# Side-chain changes in a nanobody directed at PqqD

The target is bacterial coenzyme PQQ synthesis protein D (PqqD).

Target sequence: MQTTFSEALHSNRNRLIRRTKDAISTELDGETVILNIDTGIYSGLDQVGTTIWNTLAEPATFFNLKERIMADYEVSEQRCSDDLCAFLDELLKNRLITLDDGETA

Starting nanobody, numbered sequentially rather than by an antibody scheme: QVQLQESGGGLVQAGGSLRLSCAASGNIRSYASMGWYRQAPGKEREFVAAIYGKHMTAYADSVKGRFTISRDNAKNTVYLQMNSLKPEDTAVYYCASLDNNYWGQGTQVTVSS

This is the structural model for those sequences.
Amino acid sequence: MQTTFSEALHSNRNRLIRRTKDAISTELDGETVILNIDTGIYSGLDQVGTTIWNTLAEPATFFNLKERIMADYEVSEQRCSDDLCAFLDELLKNRLITLDDGETA
Amino acid sequence: QVQLQESGGGLVQAGGSLRLSCAASGNIRSYASMGWYRQAPGKEREFVAAIYGKHMTAYADSVKGRFTISRDNAKNTVYLQMNSLKPEDTAVYYCASLDNNYWGQGTQVTVSS
Repeated sequence: MQTTFSEALHSNRNRLIRRTKDAISTELDGETVILNIDTGIYSGLDQVGTTIWNTLAEPATFFNLKERIMADYEVSEQRCSDDLCAFLDELLKNRLITLDDGETA
Repeated sequence: QVQLQESGGGLVQAGGSLRLSCAASGNIRSYASMGWYRQAPGKEREFVAAIYGKHMTAYADSVKGRFTISRDNAKNTVYLQMNSLKPEDTAVYYCASLDNNYWGQGTQVTVSS
């Protein structure tokens, strides 16, 4: 039985998160538009989402992403962790990121 | 326990605009993920647009650049601004709560040539 993506990401903070090979993106005015060429769906990210996406130009851990957000935004560690997990769940659901192979469920 | 009410549909000429609203009530979390789907007669329901939390939106290719999803979280309301409408946009438009799969009753949009 699948756990939530948030639980998977949270429980294995050392896994690398990376952009999927199917994602093509461009930035305009601090916001990002991403096309997944396999699904044909366009995703838009606001300024905070763009900061996260830009950090993923290279593979990064959950910890790396959290540090980047907390450096740029005034937010508690707990709020940041919760919001970041939810955001990454949606990126994963929309096939915009993958987690590196490691433990298979 | 979530109730969704769509409004703003109607008849409009091709090239025109409409703004759909979806008011959510009941036990709905702040910044819940919400979407718009549509169903034309004899066709399967298809994805139109979604707003995910605070930071991400998504759009079907067929509406990219013409439709914009937005929200007023204080009012628990999500909007779909529909510009440059085409006859093929004719459908019943449904609002959905993606977190828990609740659906509204739908609002008819008819685009005449």

Every structure and every verdict on binding here comes from prediction, not measurement.

## CDR2 and the target's helices

Round 1 makes the change M56K in CDR2, and the prediction is a large loss of affinity relative to the starting design. Binder M56 lies against target L45, E90 and L91, whereas the lysine variant cannot be placed on the target with confidence. Although lysine could in principle pair with the glutamate, the cost of burying a charge beside the leucines probably dominates. The starting design remains the incumbent, the best design so far.

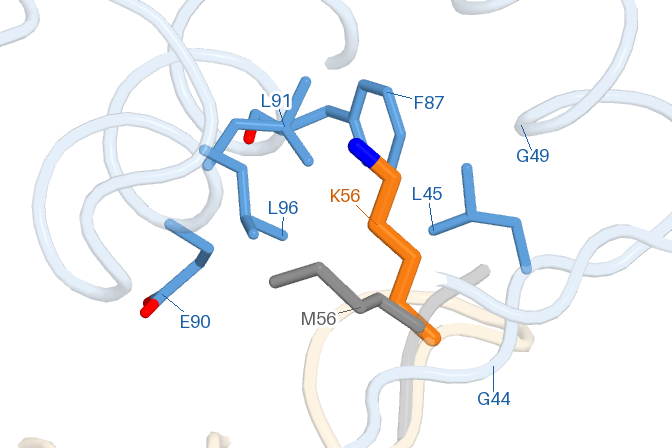
M56K overlaid on the earlier pose, with the old side chain gray, the new one orange, and target residues including L45, F87 and L91 blue. Only one of the repeated predictions is pictured each time, with dashes for its possible hydrogen bonds; the text goes by what most predictions agree on, which may be fewer bonds.

With Y52T, in round 2, modelled engagement with the target fades sharply. The CDR2 tyrosine rests on target E90 and N94, both helical residues, and no reliable arrangement emerges once it is replaced. Threonine keeps a hydroxyl but presumably lacks the reach and broad face of the ring. The incumbent stands.

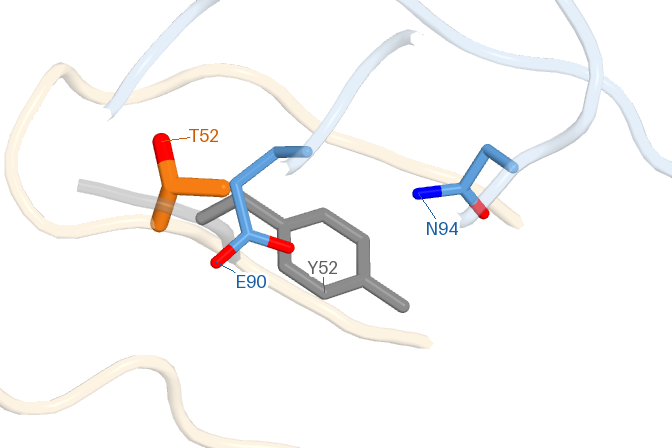
Y52T overlaid on the earlier pose, beside target E90 and N94.

Should the binder carry K54L, as in round 3, its affinity is expected to rise. Binder K54, in CDR2, forms a salt bridge with target D83 but also sits near the positive charge of target R79; leucine merely grazes target D46. Elsewhere, binder M56 gains contact with target F87 and N94, and framework residue D61 forms a backbone hydrogen bond with target G40. Relief of the repulsion, or better seating of the loop, may outweigh the lost salt bridge. The K54L variant becomes the incumbent.

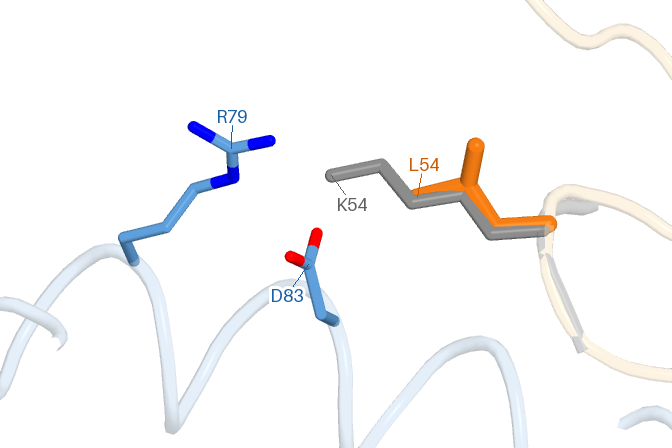
K54L with target R79 and D83.

Round 4 introduces Y52L, a strongly affinity-reducing change in the computed complex. The incumbent's tyrosine lies against target E90 and N94 and hydrogen-bonds to the latter. Leucine instead meets target I24, S25 and T26, and the backbone bond between binder D61 and target G40 disappears. These new partners suggest that the binder has shifted, and that an aliphatic side chain cannot stand in for the tyrosine. The change is discarded.

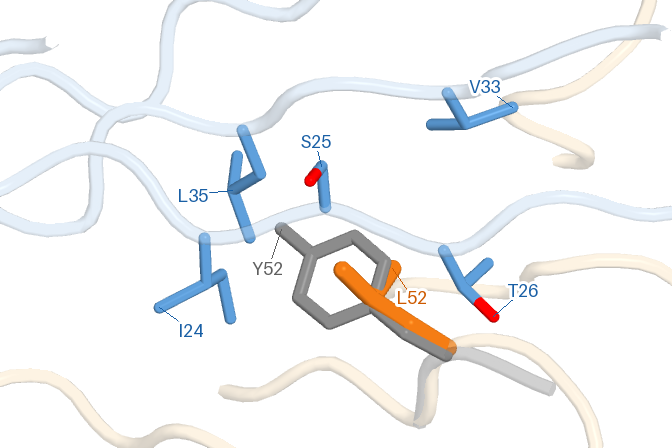
Y52L with the old binder overlaid on the new pose, near target I24, S25 and T26.

In round 5, the H55R variant's predicted engagement falls steeply. Binder H55, in CDR2, hydrogen-bonds to target D46 through both backbone and side chain, and nestles against D46, V48 and F87. Arginine might seem a natural partner for aspartate, yet it yields no dependable placement. The compact imidazole may fit this partly polar, partly hydrophobic site better, and it is retained.

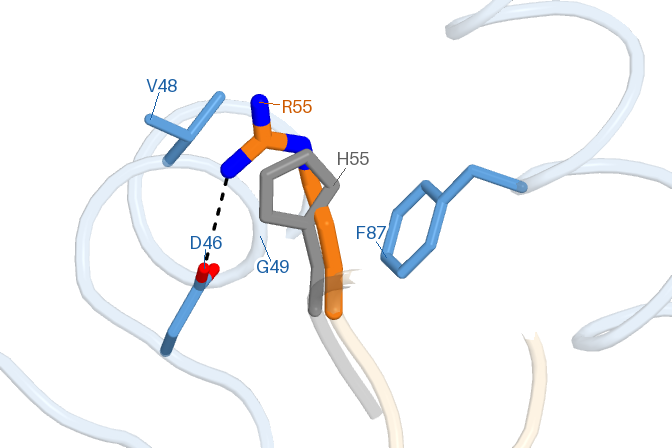
H55R with target D46, V48, G49 and F87.

## The paired strand and CDR3

If the binder takes A58T, in round 6, its computed affinity falls. The CDR2 alanine only brushes target strand residues I41, Y42 and S43, while threonine presses on I41 and S43. At the same time, binder M56 loses target L91 and N94, and binder D99 is no longer close to target E90. Added bulk at the strand seems to be paid for at the helix, and the incumbent keeps its alanine.

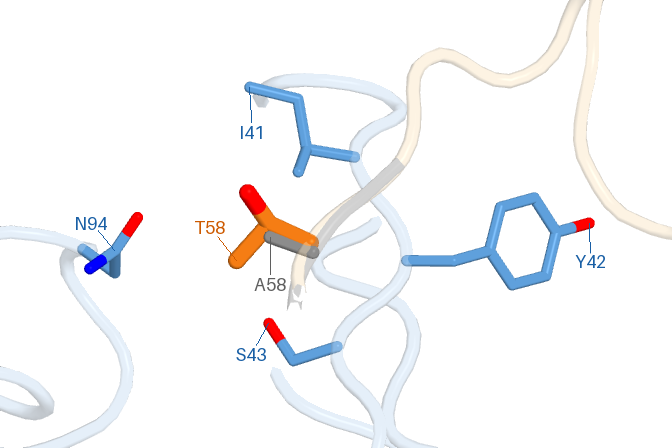
A58T with target I41, Y42, S43 and N94.

The CDR3 change D99T, in round 7, is predicted to reduce affinity. Binder D99 lies near the like charge of target E90, and threonine removes that apparent conflict without making any lasting contact. Binder L54 now touches target D83, A86 and F87, while binder M56 loses target F87 and N94. The rearrangement in CDR2 may cost more than the charge relief returns, so D99 stays.

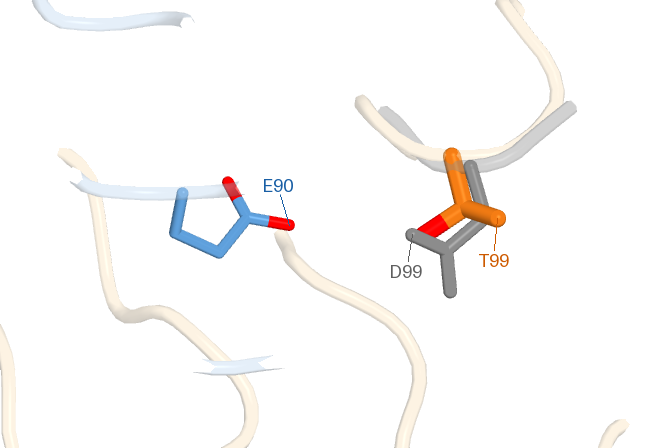
D99T with target E90.

Round 8 tests T57A, and engagement is expected to weaken greatly. This CDR2 position pairs its backbone with that of target G44, a bond that alanine preserves. The losses lie elsewhere, between binder M56 and target F87 and between the backbones of binder D61 and target G40. The side chain may therefore help to hold the surrounding segment in place. The incumbent is unchanged.

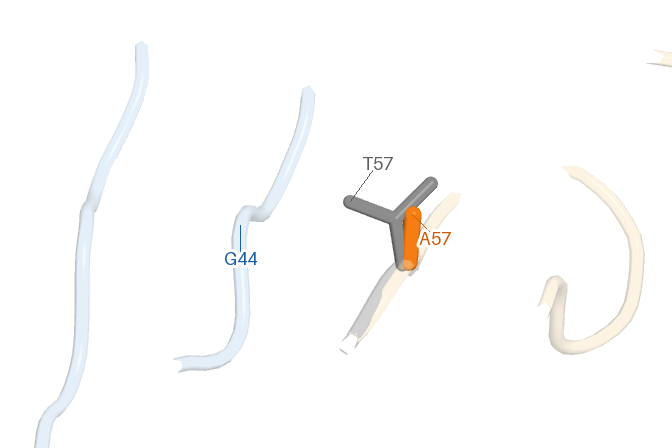
T57A with target G44.

Should the same position carry T57D, as in round 9, predicted affinity rises. Aspartate keeps the backbone pairing with target G44 and adds a hydrogen bond from its side chain to that residue's backbone. Glycine leaves its main chain unusually accessible, which plausibly suits a short hydrogen-bond acceptor. The incumbent is now K54L/T57D.

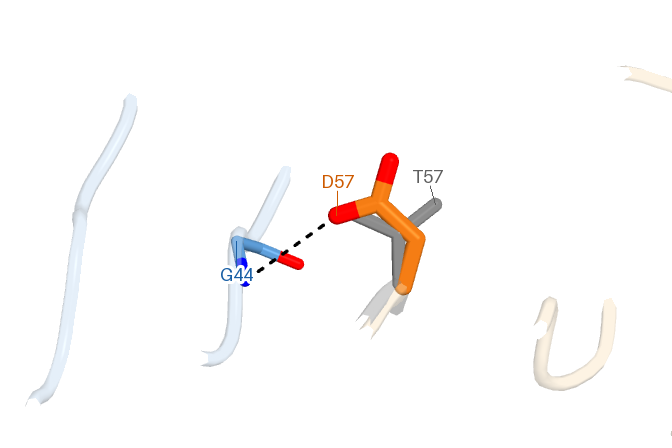
T57D with target G44.

## Around target G44, D46 and E90

H55M, in round 10, is a severely affinity-reducing change in the modelled complex. Histidine offers hydrogen bonds to target D46 together with contact on target V48 and F87, but the methionine variant finds no trustworthy position. Methionine could supply hydrophobic surface, though hardly the side-chain hydrogen bond, which suggests that hydrophobicity alone is insufficient here. The change is dropped.

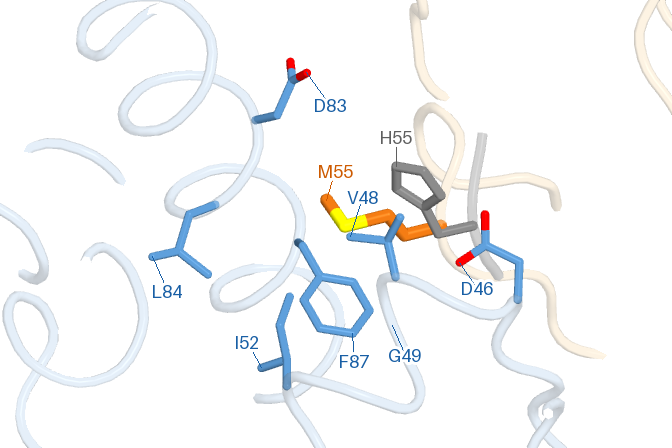
H55M among target residues including D46, V48 and F87.

With D57S, in round 11, computed engagement declines. Serine maintains the backbone pairing with target G44 but loses the side-chain bond, and a new contact between binder M56 and target E90 does not appear to compensate. This supports the inference that aspartate's advantage lies in its extra hydrogen bond, and D57 is carried forward.

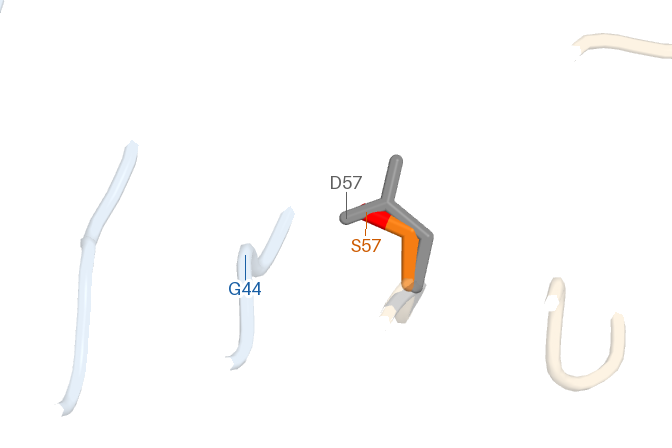
D57S with target G44.

If the binder bears M56Q, in round 12, its affinity is predicted to drop sharply. The incumbent's methionine sits among target L45, F87, L91 and N94, whereas the glutamine variant has no convincing docked arrangement. Glutamine is similar in length and uncharged, so its failure alongside lysine points to a need for a nonpolar side chain. Methionine is kept.

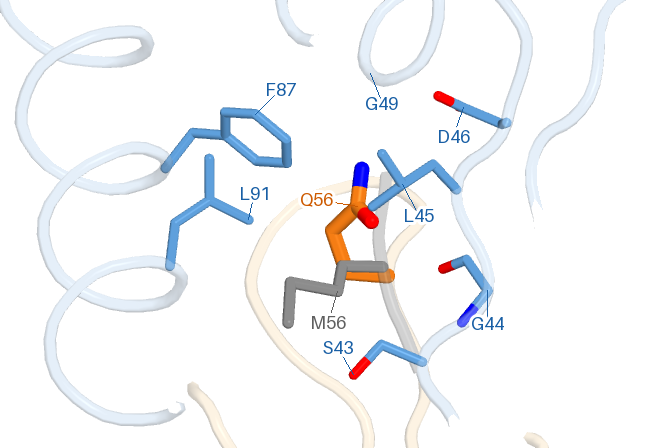
M56Q overlaid on the earlier pose, among target residues including L45, F87 and L91.

Round 13 repeats H55R, now on the K54L/T57D incumbent, and the change is computed to reduce affinity, though less severely than before. This time arginine is placed, keeping the backbone bond to target D46 and the contacts with target D46, V48 and F87. A salt bridge to that aspartate replaces histidine's side-chain hydrogen bond, while binder M56 gains target S43 and E90 and loses N94. The longer side chain may disturb its neighbor more than the ion pair is worth, and the incumbent holds.

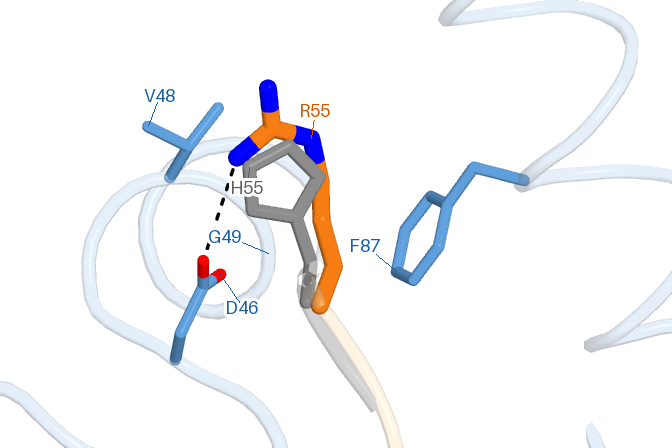
H55R with target D46, V48, G49 and F87.

In round 14, the S33I variant's modelled engagement fades markedly. Binder S33, in CDR1, hydrogen-bonds to target E90; with isoleucine, the binder's position becomes uncertain. A branched hydrocarbon cannot donate that bond and may crowd the carboxylate, although this change cannot separate the two effects. Serine remains.

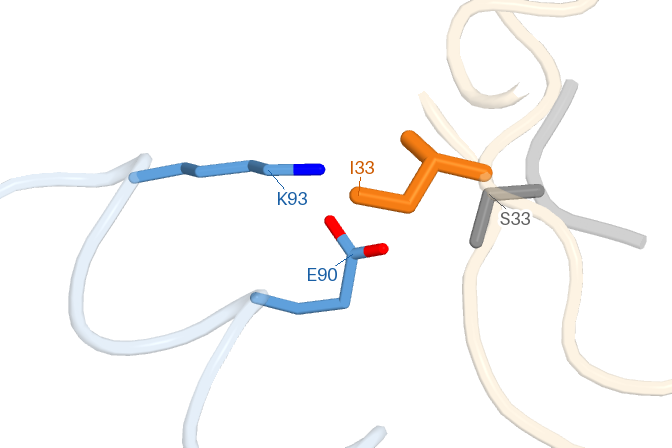
S33I overlaid on the earlier pose, beside target E90 and K93.

Should the binder carry H55K, as in round 15, its expected affinity falls far below the incumbent's. No credible complex replaces the one in which histidine bonds to target D46 and leans on target V48 and F87. As with arginine, a positive charge on a flexible chain seems a poor substitute for the ring, and the change is set aside.

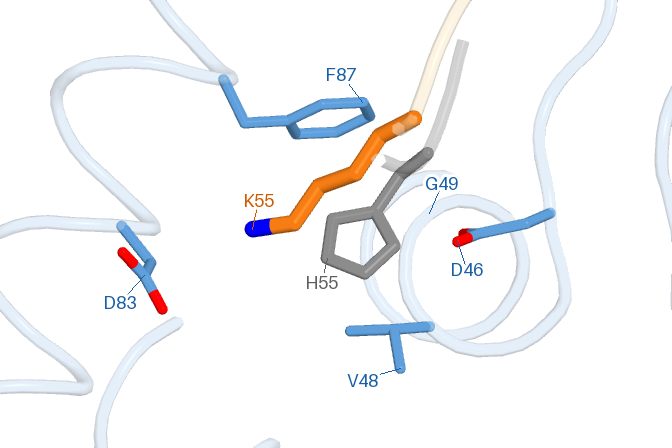
H55K among target residues including D46, V48, D83 and F87.

Round 16 makes D99M, which the prediction treats as strongly affinity-reducing. The change removes the negative charge near target E90, yet leaves the binder without a well-defined placement. Both replacements of D99 thus fare worse than an aspartate that looks unfavorable, a result the contacts do not explain. The incumbent persists.

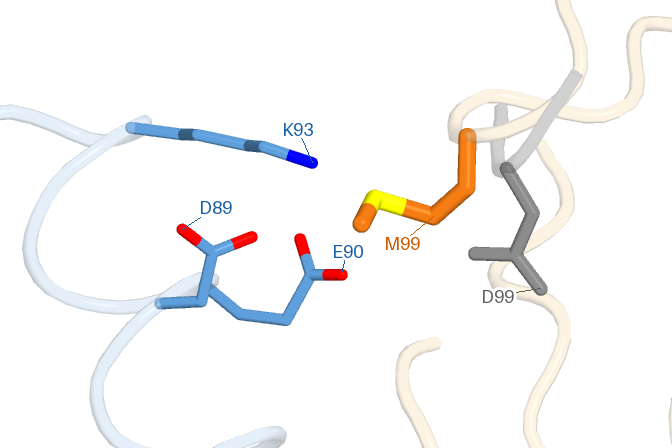
D99M overlaid on the earlier pose, near target D89, E90 and K93.

With H55S, in round 17, predicted engagement weakens drastically. Histidine's contacts with target D46, V48 and F87 give way to a complex that cannot be modelled with assurance. Serine can form hydrogen bonds but is probably too small to cover the valine and phenylalanine. Histidine, which combines polarity with a flat packing surface, stays.

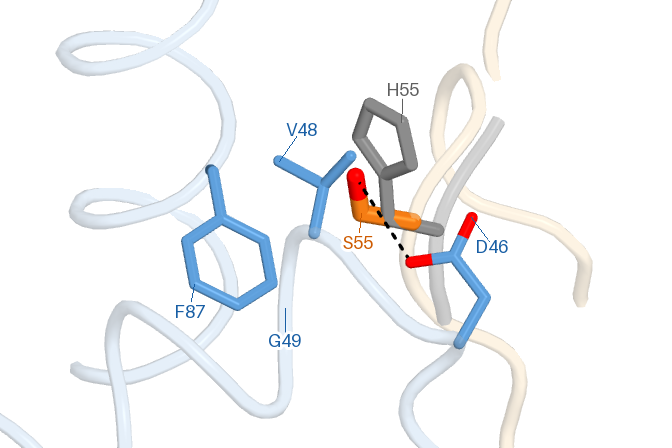
H55S with target D46, V48, G49 and F87.

## The strand around target Y42

If the binder takes Y59W, in round 18, its computed affinity rises. The CDR2 tyrosine contributes a backbone hydrogen bond to target Y42. Tryptophan preserves it and spreads over target strand residues V33, Y42, S43 and G44, while binder framework residue K64 gains a hydrogen bond to target Y42. The larger indole appears to cover a surface that tyrosine leaves unused. K54L/T57D/Y59W becomes the incumbent.

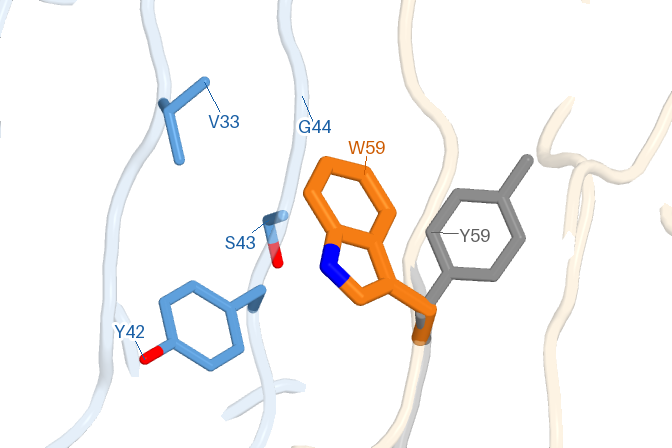
Y59W with target V33, Y42, S43 and G44.

A58I, in round 19, is predicted to be a heavily affinity-reducing change. Isoleucine bears on target I41 and S43, which alanine only skims. However, binder Y52 loses its packing against target N94, binder D57 loses its side-chain bond to target G44, and binder D99 parts from target E90. As with threonine, a branched side chain here seems to pry other contacts apart, and the change is not kept.

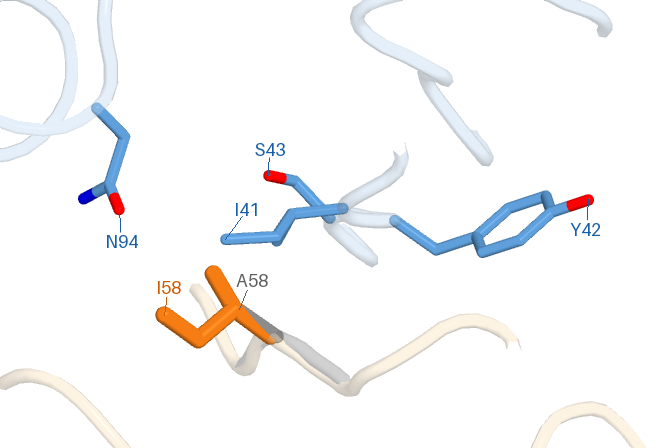
A58I with target I41, Y42, S43 and N94.

## The interface as a whole

The best design overall is K54L/T57D/Y59W. Its interface is modelled with confidence, and its predicted binding is far better than that of the starting nanobody.

Final sequence: QVQLQESGGGLVQAGGSLRLSCAASGNIRSYASMGWYRQAPGKEREFVAAIYGLHMDAWADSVKGRFTISRDNAKNTVYLQMNSLKPEDTAVYYCASLDNNYWGQGTQVTVSS

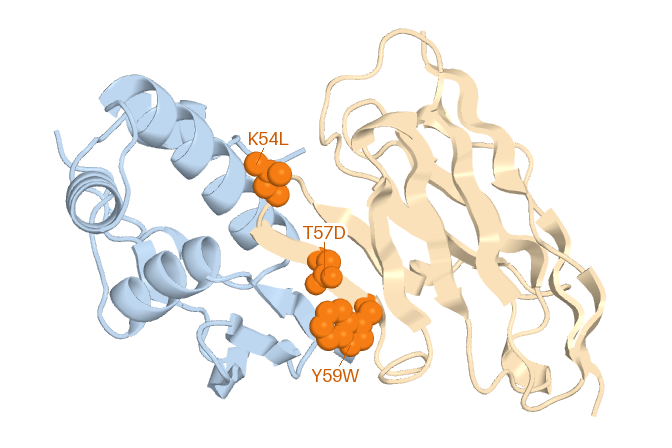
The whole final complex, with the target pale blue, the binder pale orange and the side chains changed by K54L/T57D/Y59W as orange spheres.

The predictions favor a binder whose CDR2 and adjoining framework run along the target's strand and the loop that follows it, with binder residues 55, 57, 59 and 61 pairing their backbones with target D46, G44, Y42 and G40, respectively. Along this stretch they prefer histidine at 55 for combined hydrogen bonding and packing, aspartate at 57 to reach the target's backbone, a small residue at 58 and a broad aromatic ring at 59. In the framework, binder F47 covers target I41, and binder D61 and K64 engage target Y42, although these positions are not varied.

Against the target's helices, the predictions favor nonpolar methionine at binder position 56 and tyrosine at 52, while leucine is preferred to lysine at 54. Binder S33 and D99 are best retained, even though the serine's hydrogen bond is not among the final contacts and the aspartate still lies near target E90.

The changes to avoid, on this computed evidence, are polar or charged side chains at binder position 56, loss of the ring at 52 or 55, trimming at 57, and branched bulk at 33 or 58. A new salt bridge, an added contact or a relieved repulsion does not by itself improve predicted binding, and each is best judged by whether the rest of CDR2 stays seated.